Designing a minibinder against an autophagy-related protein from Trypanosomatidae

Target, the autophagy-related protein: MSAYHSSNPVEARRAECARLQAKYPGHVAVVVEAAEKAGSKVHFLALPRDATVAELEAAVRQALGTSAKKVTLAIEGSTPAVTATVGDIADACKRDDGFLYVSVRTEQAMGGIAGLCFASDSGGI

Starting binder: SNALWIRLESPSVPVEMSFARENGRMRLKEVEGPPSDANRRFARRMRRRMRGGAHTAAEAYDIVRRVLEEILAEDGLDEAGEARLTVERVIN

Modelled complex:
């Protein structure tokens, strides 16, 4: 399902995760992908283990450049609990390469062509 | 304390860029890569296009793609399908 996961062999993914973890000690390495967009851009985040789901969502919005009113995060097919920390989520859900994979769906992306054409995401991230 | 870093994975223009938010805008801080004519032209043009900063990270991504396309076109290269942006954002 993840373009990064399917397009890169596990050894390359593990090497990148190790690089991020060495560069940002105490941070969780995250891959962020838009659910409806396969692309030539890979988004990595490094967040502190004690980051909240709200902080994760804000980081995801900034990484994707979206100002959509509703953003839904999916990790292993489920929306994370609002009380969980990113560290707890990663401990439970990180994949074989060490990355936590976060898929993002926006309200406009679900609404078809009209949702894809709105330029509200260009307004001040 | 949010830092943005972009690695351009292009055979002809392999560069890394760092950005910081200053005065409400994303500003280009560094362009690093092996010395080459293409990388120097890329860096100069990126600095020019980013002189006023970008309002959003998405605008910065678009500027990177457009500058890459310009440099490739000047050199007669067709790498658009091979180039990838690896974007890294740190939250502290």
């Amino acid at each position: 399902m993840s373009a990064y996961h399917s397009s890169n062999p596990v050894e390359a993914r593990r090497a990148e995760c190790a690089r991020l973890q060495a560069k940002y000690p105490g941070h969780v390495a995250v891959v962020v992908e838009a659910a409806e967009k396969a692309g030539s851009k890979v988004h990595f985040l490094a967040l502190p283990r004690d980051a909240t789901v709200a902080e994760l969502e804000a980081a995801v919005r900034q990484a994707l450049g979206t100002s959509a009113k509703k953003v839904t995060l999916a990790i292993e097919g489920s929306t994370p609990a609002v009380t969980a920390t990113v560290g707890d989520i990663a401990d439970a859900c990180k994949r074989d390469d060490g990355f936590l994979y976060v898929s993002v769906r926006t309200e406009q992306a679900m609404g078809g062509i009209a949702g894809l054409c709105f330029a509200s995401d260009s307004g001040g991230i | 304390s949010n830092a943005l870093w972009i690695r351009l994975e292009s055979p002809s223009v392999p560069v890394e860029m760092s950005f910081a938010r200053e005065n409400g805008r994303m500003r280009l801080k560094e362009v690093e890569g092996p010395p080459s004519d293409a990388n120097r032209r890329f860096a100069r043009r990126m600095r020019r296009r980013m002189r006023g900063g970008a309002h959003t990270a998405a605008e910065a991504y678009d500027i990177v793609r457009r500058v890459l396309e310009e440099i490739l076109a000047e050199d007669g290269l067709d790498e658009a399908g091979e180039a990838r942006l690896t974007v890294e954002r740190v939250i502290n």

The structures here are computed, and every statement about binding is inferred from them rather than measured.

1. Looking at binder threonine 56 to isoleucine, arginine 65 to glutamine and valine 87 to tryptophan, the predicted binding verdict is unfavorable. In the starting binder, Val87 pairs its backbone with target Val42 and Phe44 and rests against His43, Arg65 hydrogen-bonds to target Ser40, and Thr56 makes no lasting contact. The mutant cannot be placed reliably. Tryptophan may crowd the paired strands, but no swap can be singled out.

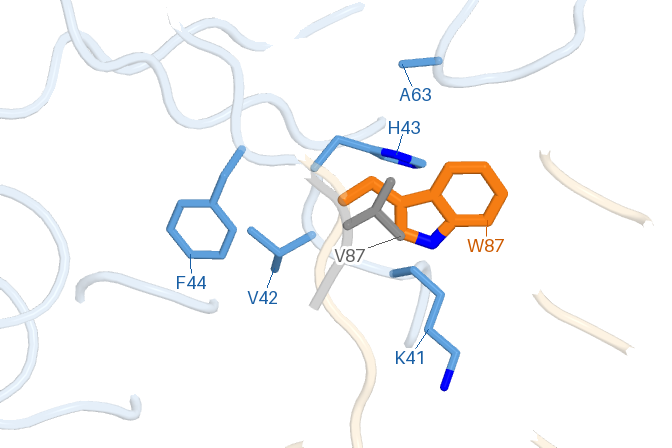
Valine 87 to tryptophan, with the old side chain gray, the new one orange, and target residues including Val42, His43 and Phe44 blue. These views use one predicted model apiece and draw its polar contacts as dashes; the text goes by what most predictions agree on, which may be fewer bonds.

2. The binder bearing arginine 89 to proline is predicted to stick worse than the starting design. Arg89, on strand 4, makes backbone hydrogen bonds with target Phe44 and Ala46, whereas the mutant has no convincing bound arrangement. Proline lacks a backbone NH, so it likely interrupts that pairing.

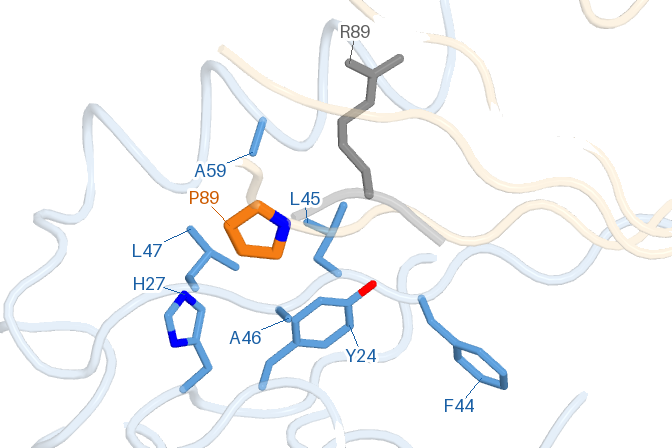
Arginine 89 to proline, overlaid on the earlier pose beside target Phe44, Leu45 and Ala46.

3. Predicted affinity for glutamate 88 to aspartate is compromised. From strand 4, Glu88 forms salt bridges with target Arg19 and Lys23, lies against Leu20 and hydrogen-bonds to Tyr24. The mutant's placement is uncertain. Aspartate keeps the charge but is a carbon shorter, which suggests that reach matters.

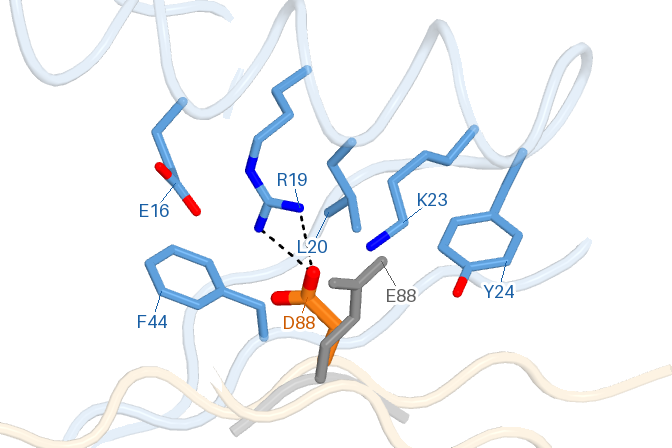
Glutamate 88 to aspartate, with target Arg19, Leu20, Lys23 and Tyr24.

4. The leucine 85 to lysine mutant is expected to bind less strongly. Leu85, also on strand 4, pairs with the backbone of target Ser40 and Val42 and leans on Lys41. No dependable complex emerges after the swap, perhaps because it puts a positive charge beside that target lysine.

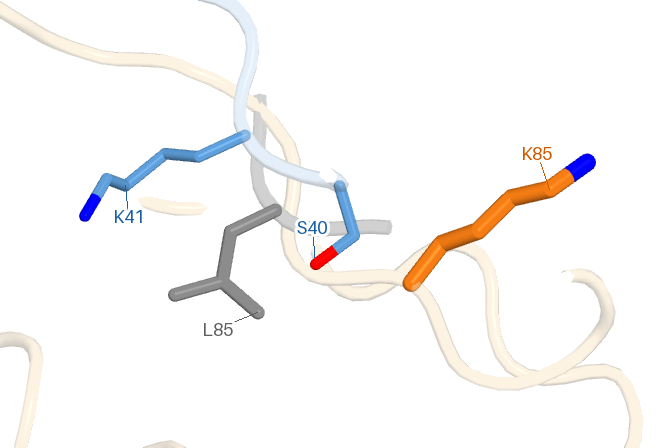
Leucine 85 to lysine, overlaid on the earlier pose beside target Ser40 and Lys41.

5. For arginine 65 to glutamate, the computed verdict is favorable. This helix 2 position trades a hydrogen bond to target Ser40 for a salt bridge with Lys41. Complementing the lysine's charge plausibly explains the gain, and the mutant becomes the best design so far.

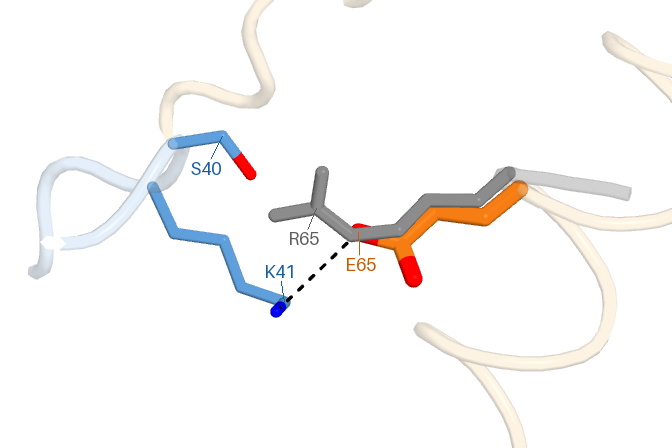
Arginine 65 to glutamate, with target Ser40 and Lys41.

6. With tryptophan 5 to phenylalanine, the binder is predicted to stick better than the best design so far. On strand 1, Trp5 rests against target Lys23, while the smaller ring only grazes Lys23 and Tyr24. The contacts do not explain the improvement, but the swap is kept.

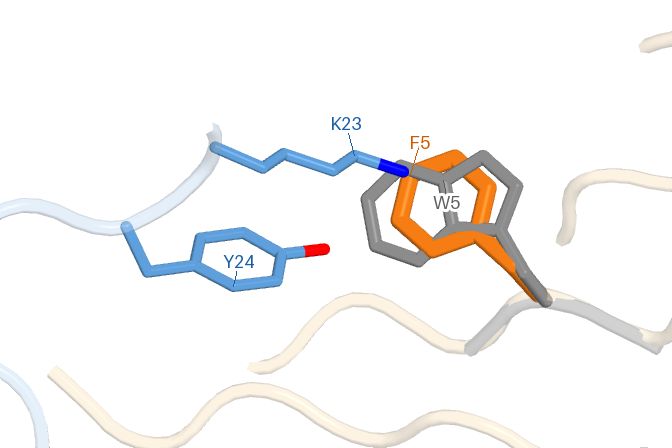
Tryptophan 5 to phenylalanine, with target Lys23 and Tyr24.

7. Modelled affinity for arginine 89 to leucine is improved. Leucine preserves the backbone pairing and gives up a hydrogen bond to target Gln62, settling against Leu45, Gln62 and Ala63. A nonpolar side chain probably suits this largely hydrophobic patch. Elsewhere, binder Asn2 and Arg84 gain hydrogen bonds to target Gln62 and Asn8, respectively. The swap carries forward.

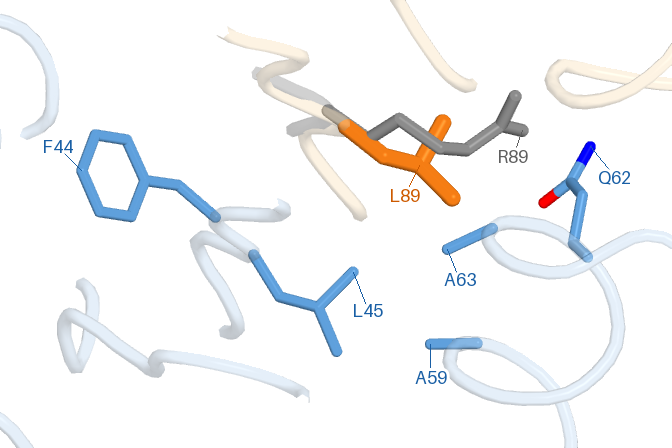
Arginine 89 to leucine, with target Leu45, Ala59, Gln62 and Ala63.

8. The methionine 26 to tryptophan mutant is expected to bind more strongly. Met26, on strand 3, has no persistent target contact, but tryptophan hydrogen-bonds to target Gln62. Binder His55, Thr56 and Ala57 also engage that glutamine, while Leu89 leaves it and the new Asn2 and Arg84 bonds disappear. The broader hold around Gln62 seems to outweigh the losses, and Trp26 stays.

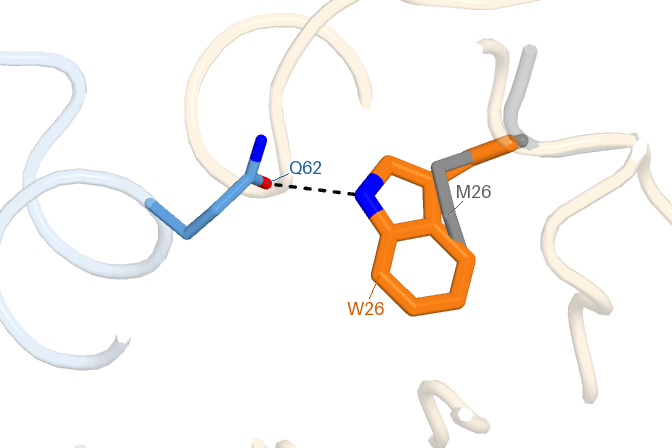
Methionine 26 to tryptophan, with target Gln62.

9. Looking at glutamate 65 to glutamine, leucine 89 to alanine and isoleucine 91 to valine, the predicted verdict is unfavorable. Gln65 loses the salt bridge to target Lys41, Ala89 no longer reaches target Leu45, Ala59 or Ala63, and Val91, on strand 4, falls short of Ala59. Backbone pairing survives, which points to lost side-chain interactions, though their separate costs are unknown.

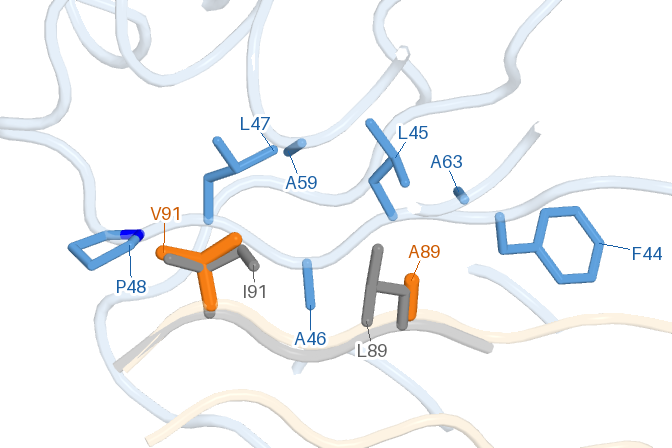
Isoleucine 91 to valine and leucine 89 to alanine, with target Leu45, Leu47, Pro48, Ala59 and Ala63.

10. The binder bearing phenylalanine 5 to tyrosine is predicted to stick about as well as the best design so far. In that design Phe5 now lies against target Lys23, while tyrosine just brushes Lys23 and Tyr24. The hydroxyl appears to add nothing useful, so Phe5 remains.

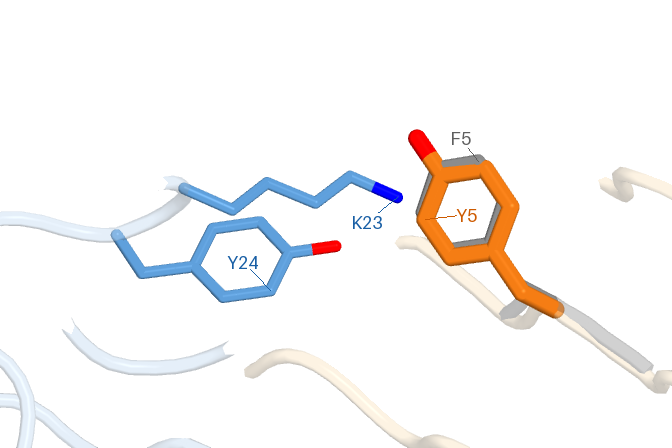
Phenylalanine 5 to tyrosine, with target Lys23 and Tyr24.

11. Computed affinity for alanine 58 to leucine is compromised. Ala58, on helix 2, skims the target from Gln62 to Gly65. Leucine presses on target Leu64 and Gly65 and gains a backbone bond to Gln62, but binder Tyr61 loses its hydrogen bond to target Ala63, and Leu89 its packing there. The extra bulk may displace its neighbors.

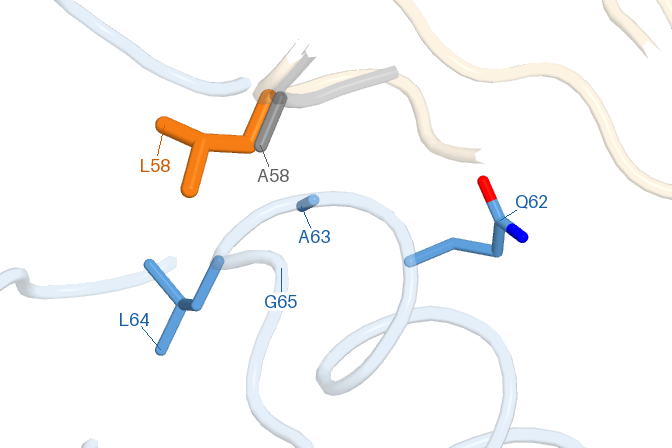
Alanine 58 to leucine, with target Gln62, Ala63, Leu64 and Gly65.

12. The mutant combining alanine 58 to histidine, glutamate 65 to glycine and valine 90 to methionine is expected to bind less strongly. His58 sits much as leucine does, with the same losses at target Ala63. Glycine removes the salt bridge to target Lys41, while Met90, on strand 4, adds target His27 to its contacts with Tyr24 and Ala46. Crowding and the missing charge are both plausible causes.

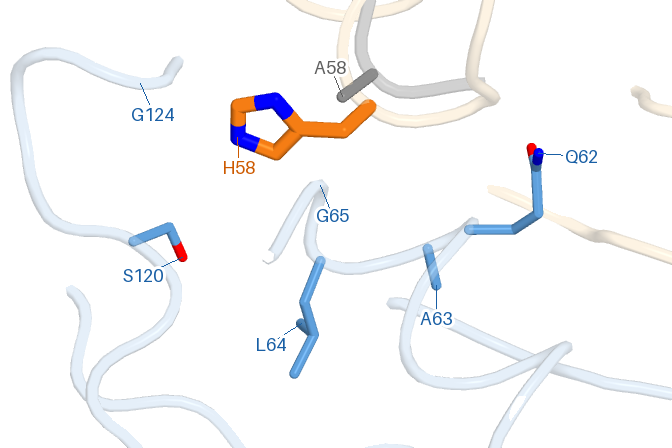
Alanine 58 to histidine, with target residues including Gln62, Ala63, Leu64 and Gly65.

13. For histidine 55 to tyrosine, tyrosine 61 to phenylalanine and isoleucine 91 to leucine, the predicted verdict is strongly unfavorable. Loop residue 55 loses its backbone bond to target Gln62, and binder Trp26, Thr56 and Ala57 lose contacts there too. On helix 2, Phe61 keeps target Lys41 but drops His43 and Ala63, while Leu91 loses target Pro48. Disruption around Gln62 may account for much of the large drop, though no swap is isolated.

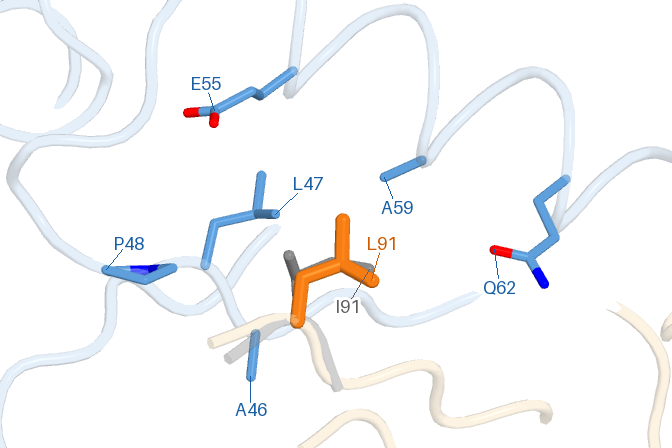
Isoleucine 91 to leucine, with target Ala46, Leu47, Pro48 and Ala59.

14. With arginine 21 to threonine, tyrosine 61 to tryptophan and glutamate 88 to phenylalanine, the binder is predicted to stick worse than the best design so far. Phe88 lies against target Glu16, Leu20 and Phe44 but cannot form the salt bridges to Arg19 and Lys23. Trp61 exchanges a hydrogen bond to target Ala63 for wider packing. On strand 2, residue 21 loses its faint touch on target Gln62, and other contacts there also lapse. The lost salt bridges are a likely contributor.

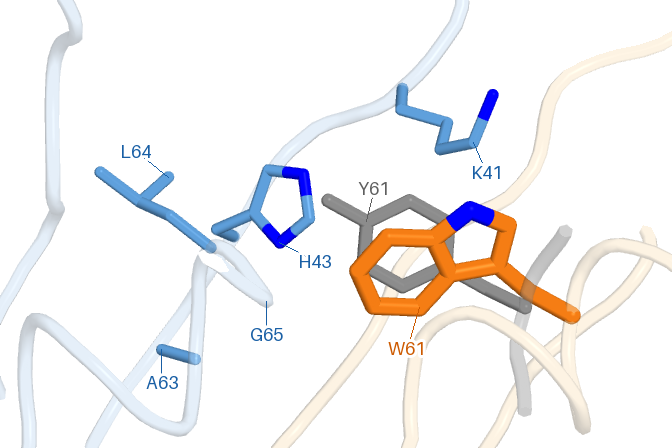
Tyrosine 61 to tryptophan, with target Lys41, His43, Ala63 and Leu64.

15. Predicted affinity for isoleucine 6 to leucine, arginine 21 to methionine and tyrosine 61 to alanine is improved. Neither Leu6, on strand 1, nor Met21 holds a target contact. Ala61 gives up target His43 and Ala63 and hardly reaches Lys41. However, binder Ala58 gains a backbone bond to target Gln62, and binder Asp62 forms a salt bridge with target Lys41. Removing the ring may let helix 2 settle differently, though the other swaps could contribute. All three are kept.

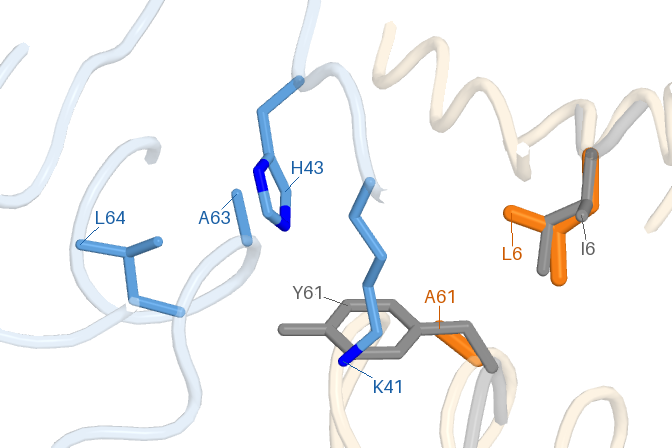
Tyrosine 61 to alanine and isoleucine 6 to leucine, with target Lys41, His43, Ala63 and Leu64.

16. The alanine 58 to glycine mutant is expected to bind about as strongly. Glycine keeps the backbone bond to target Gln62 and adds one to Ala63, but loses the packing against Leu64. These changes may cancel out, and Ala58 stays.

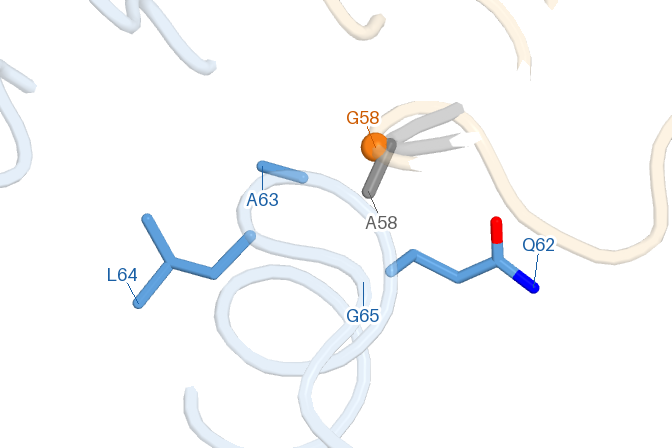
Alanine 58 to glycine, with target Gln62, Ala63 and Leu64.

17. Looking at alanine 61 to valine, the computed verdict is neutral. Either side chain only grazes target Lys41. Binder Asp62 loses its salt bridge, and Thr86 replaces Arg84 against target Val42, with no evident net effect. Ala61 is retained.

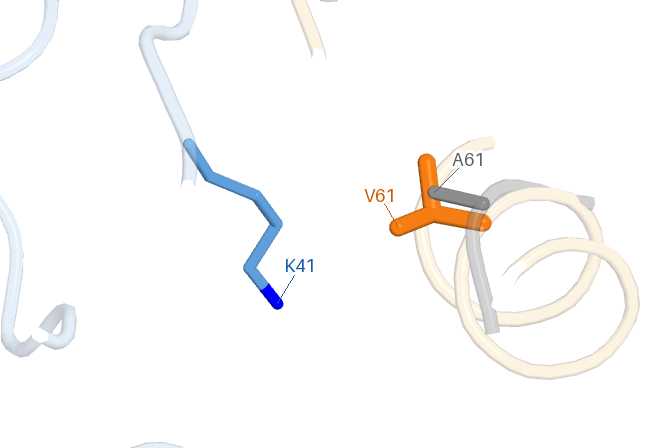
Alanine 61 to valine, with target Lys41.

The best design overall is mutant 15, which has a confidently modelled interface and is predicted to bind far better than the start. It carries Phe5, Leu6, Met21, Trp26, Ala61, Glu65 and Leu89.

Final binder: SNALFLRLESPSVPVEMSFAMENGRWRLKEVEGPPSDANRRFARRMRRRMRGGAHTAAEAADIVERVLEEILAEDGLDEAGEARLTVELVIN

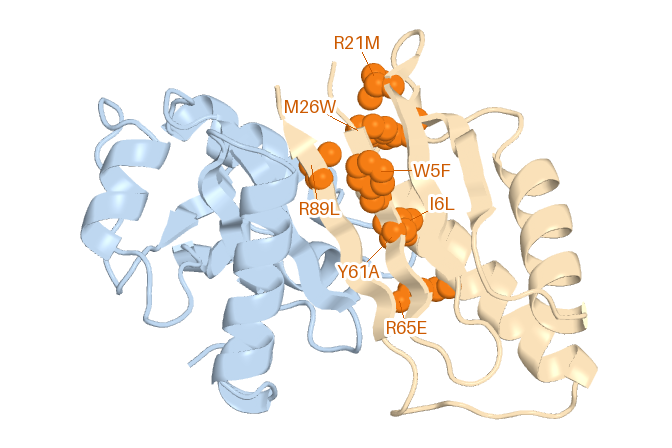
The final complex, with the target pale blue, the binder pale orange and side chains that differ from the start as orange spheres.

The predictions favor a binder whose strand 4, through residues 85, 87, 89 and 91, pairs with the target backbone from Ser40 to Ala46. Those positions do best with aliphatic side chains: Leu85 against target Lys41, Val87 against His43, and Leu89 and Ile91 over the target patch formed by Leu45, Leu47, Pro48 and Ala59. On the strand's other face, position 88 favors glutamate, long enough to reach target Arg19, Lys23 and Tyr24.

Around that strand, the models prefer glutamate at binder position 65 facing target Lys41, phenylalanine or tyrosine at 5 near target Lys23, and tryptophan at 26, which joins binder residues 56 to 58 around target Gln62. Small side chains suit binder positions 58 and 61, although the evidence for shrinking 61 comes from combined swaps.

The predictions argue against proline at 89, lysine at 85, aspartate at 88 and bulk at 58. Less directly, they also discourage removing the acid at 65 or 88, trimming 89 and 91, and disturbing the contacts around target Gln62.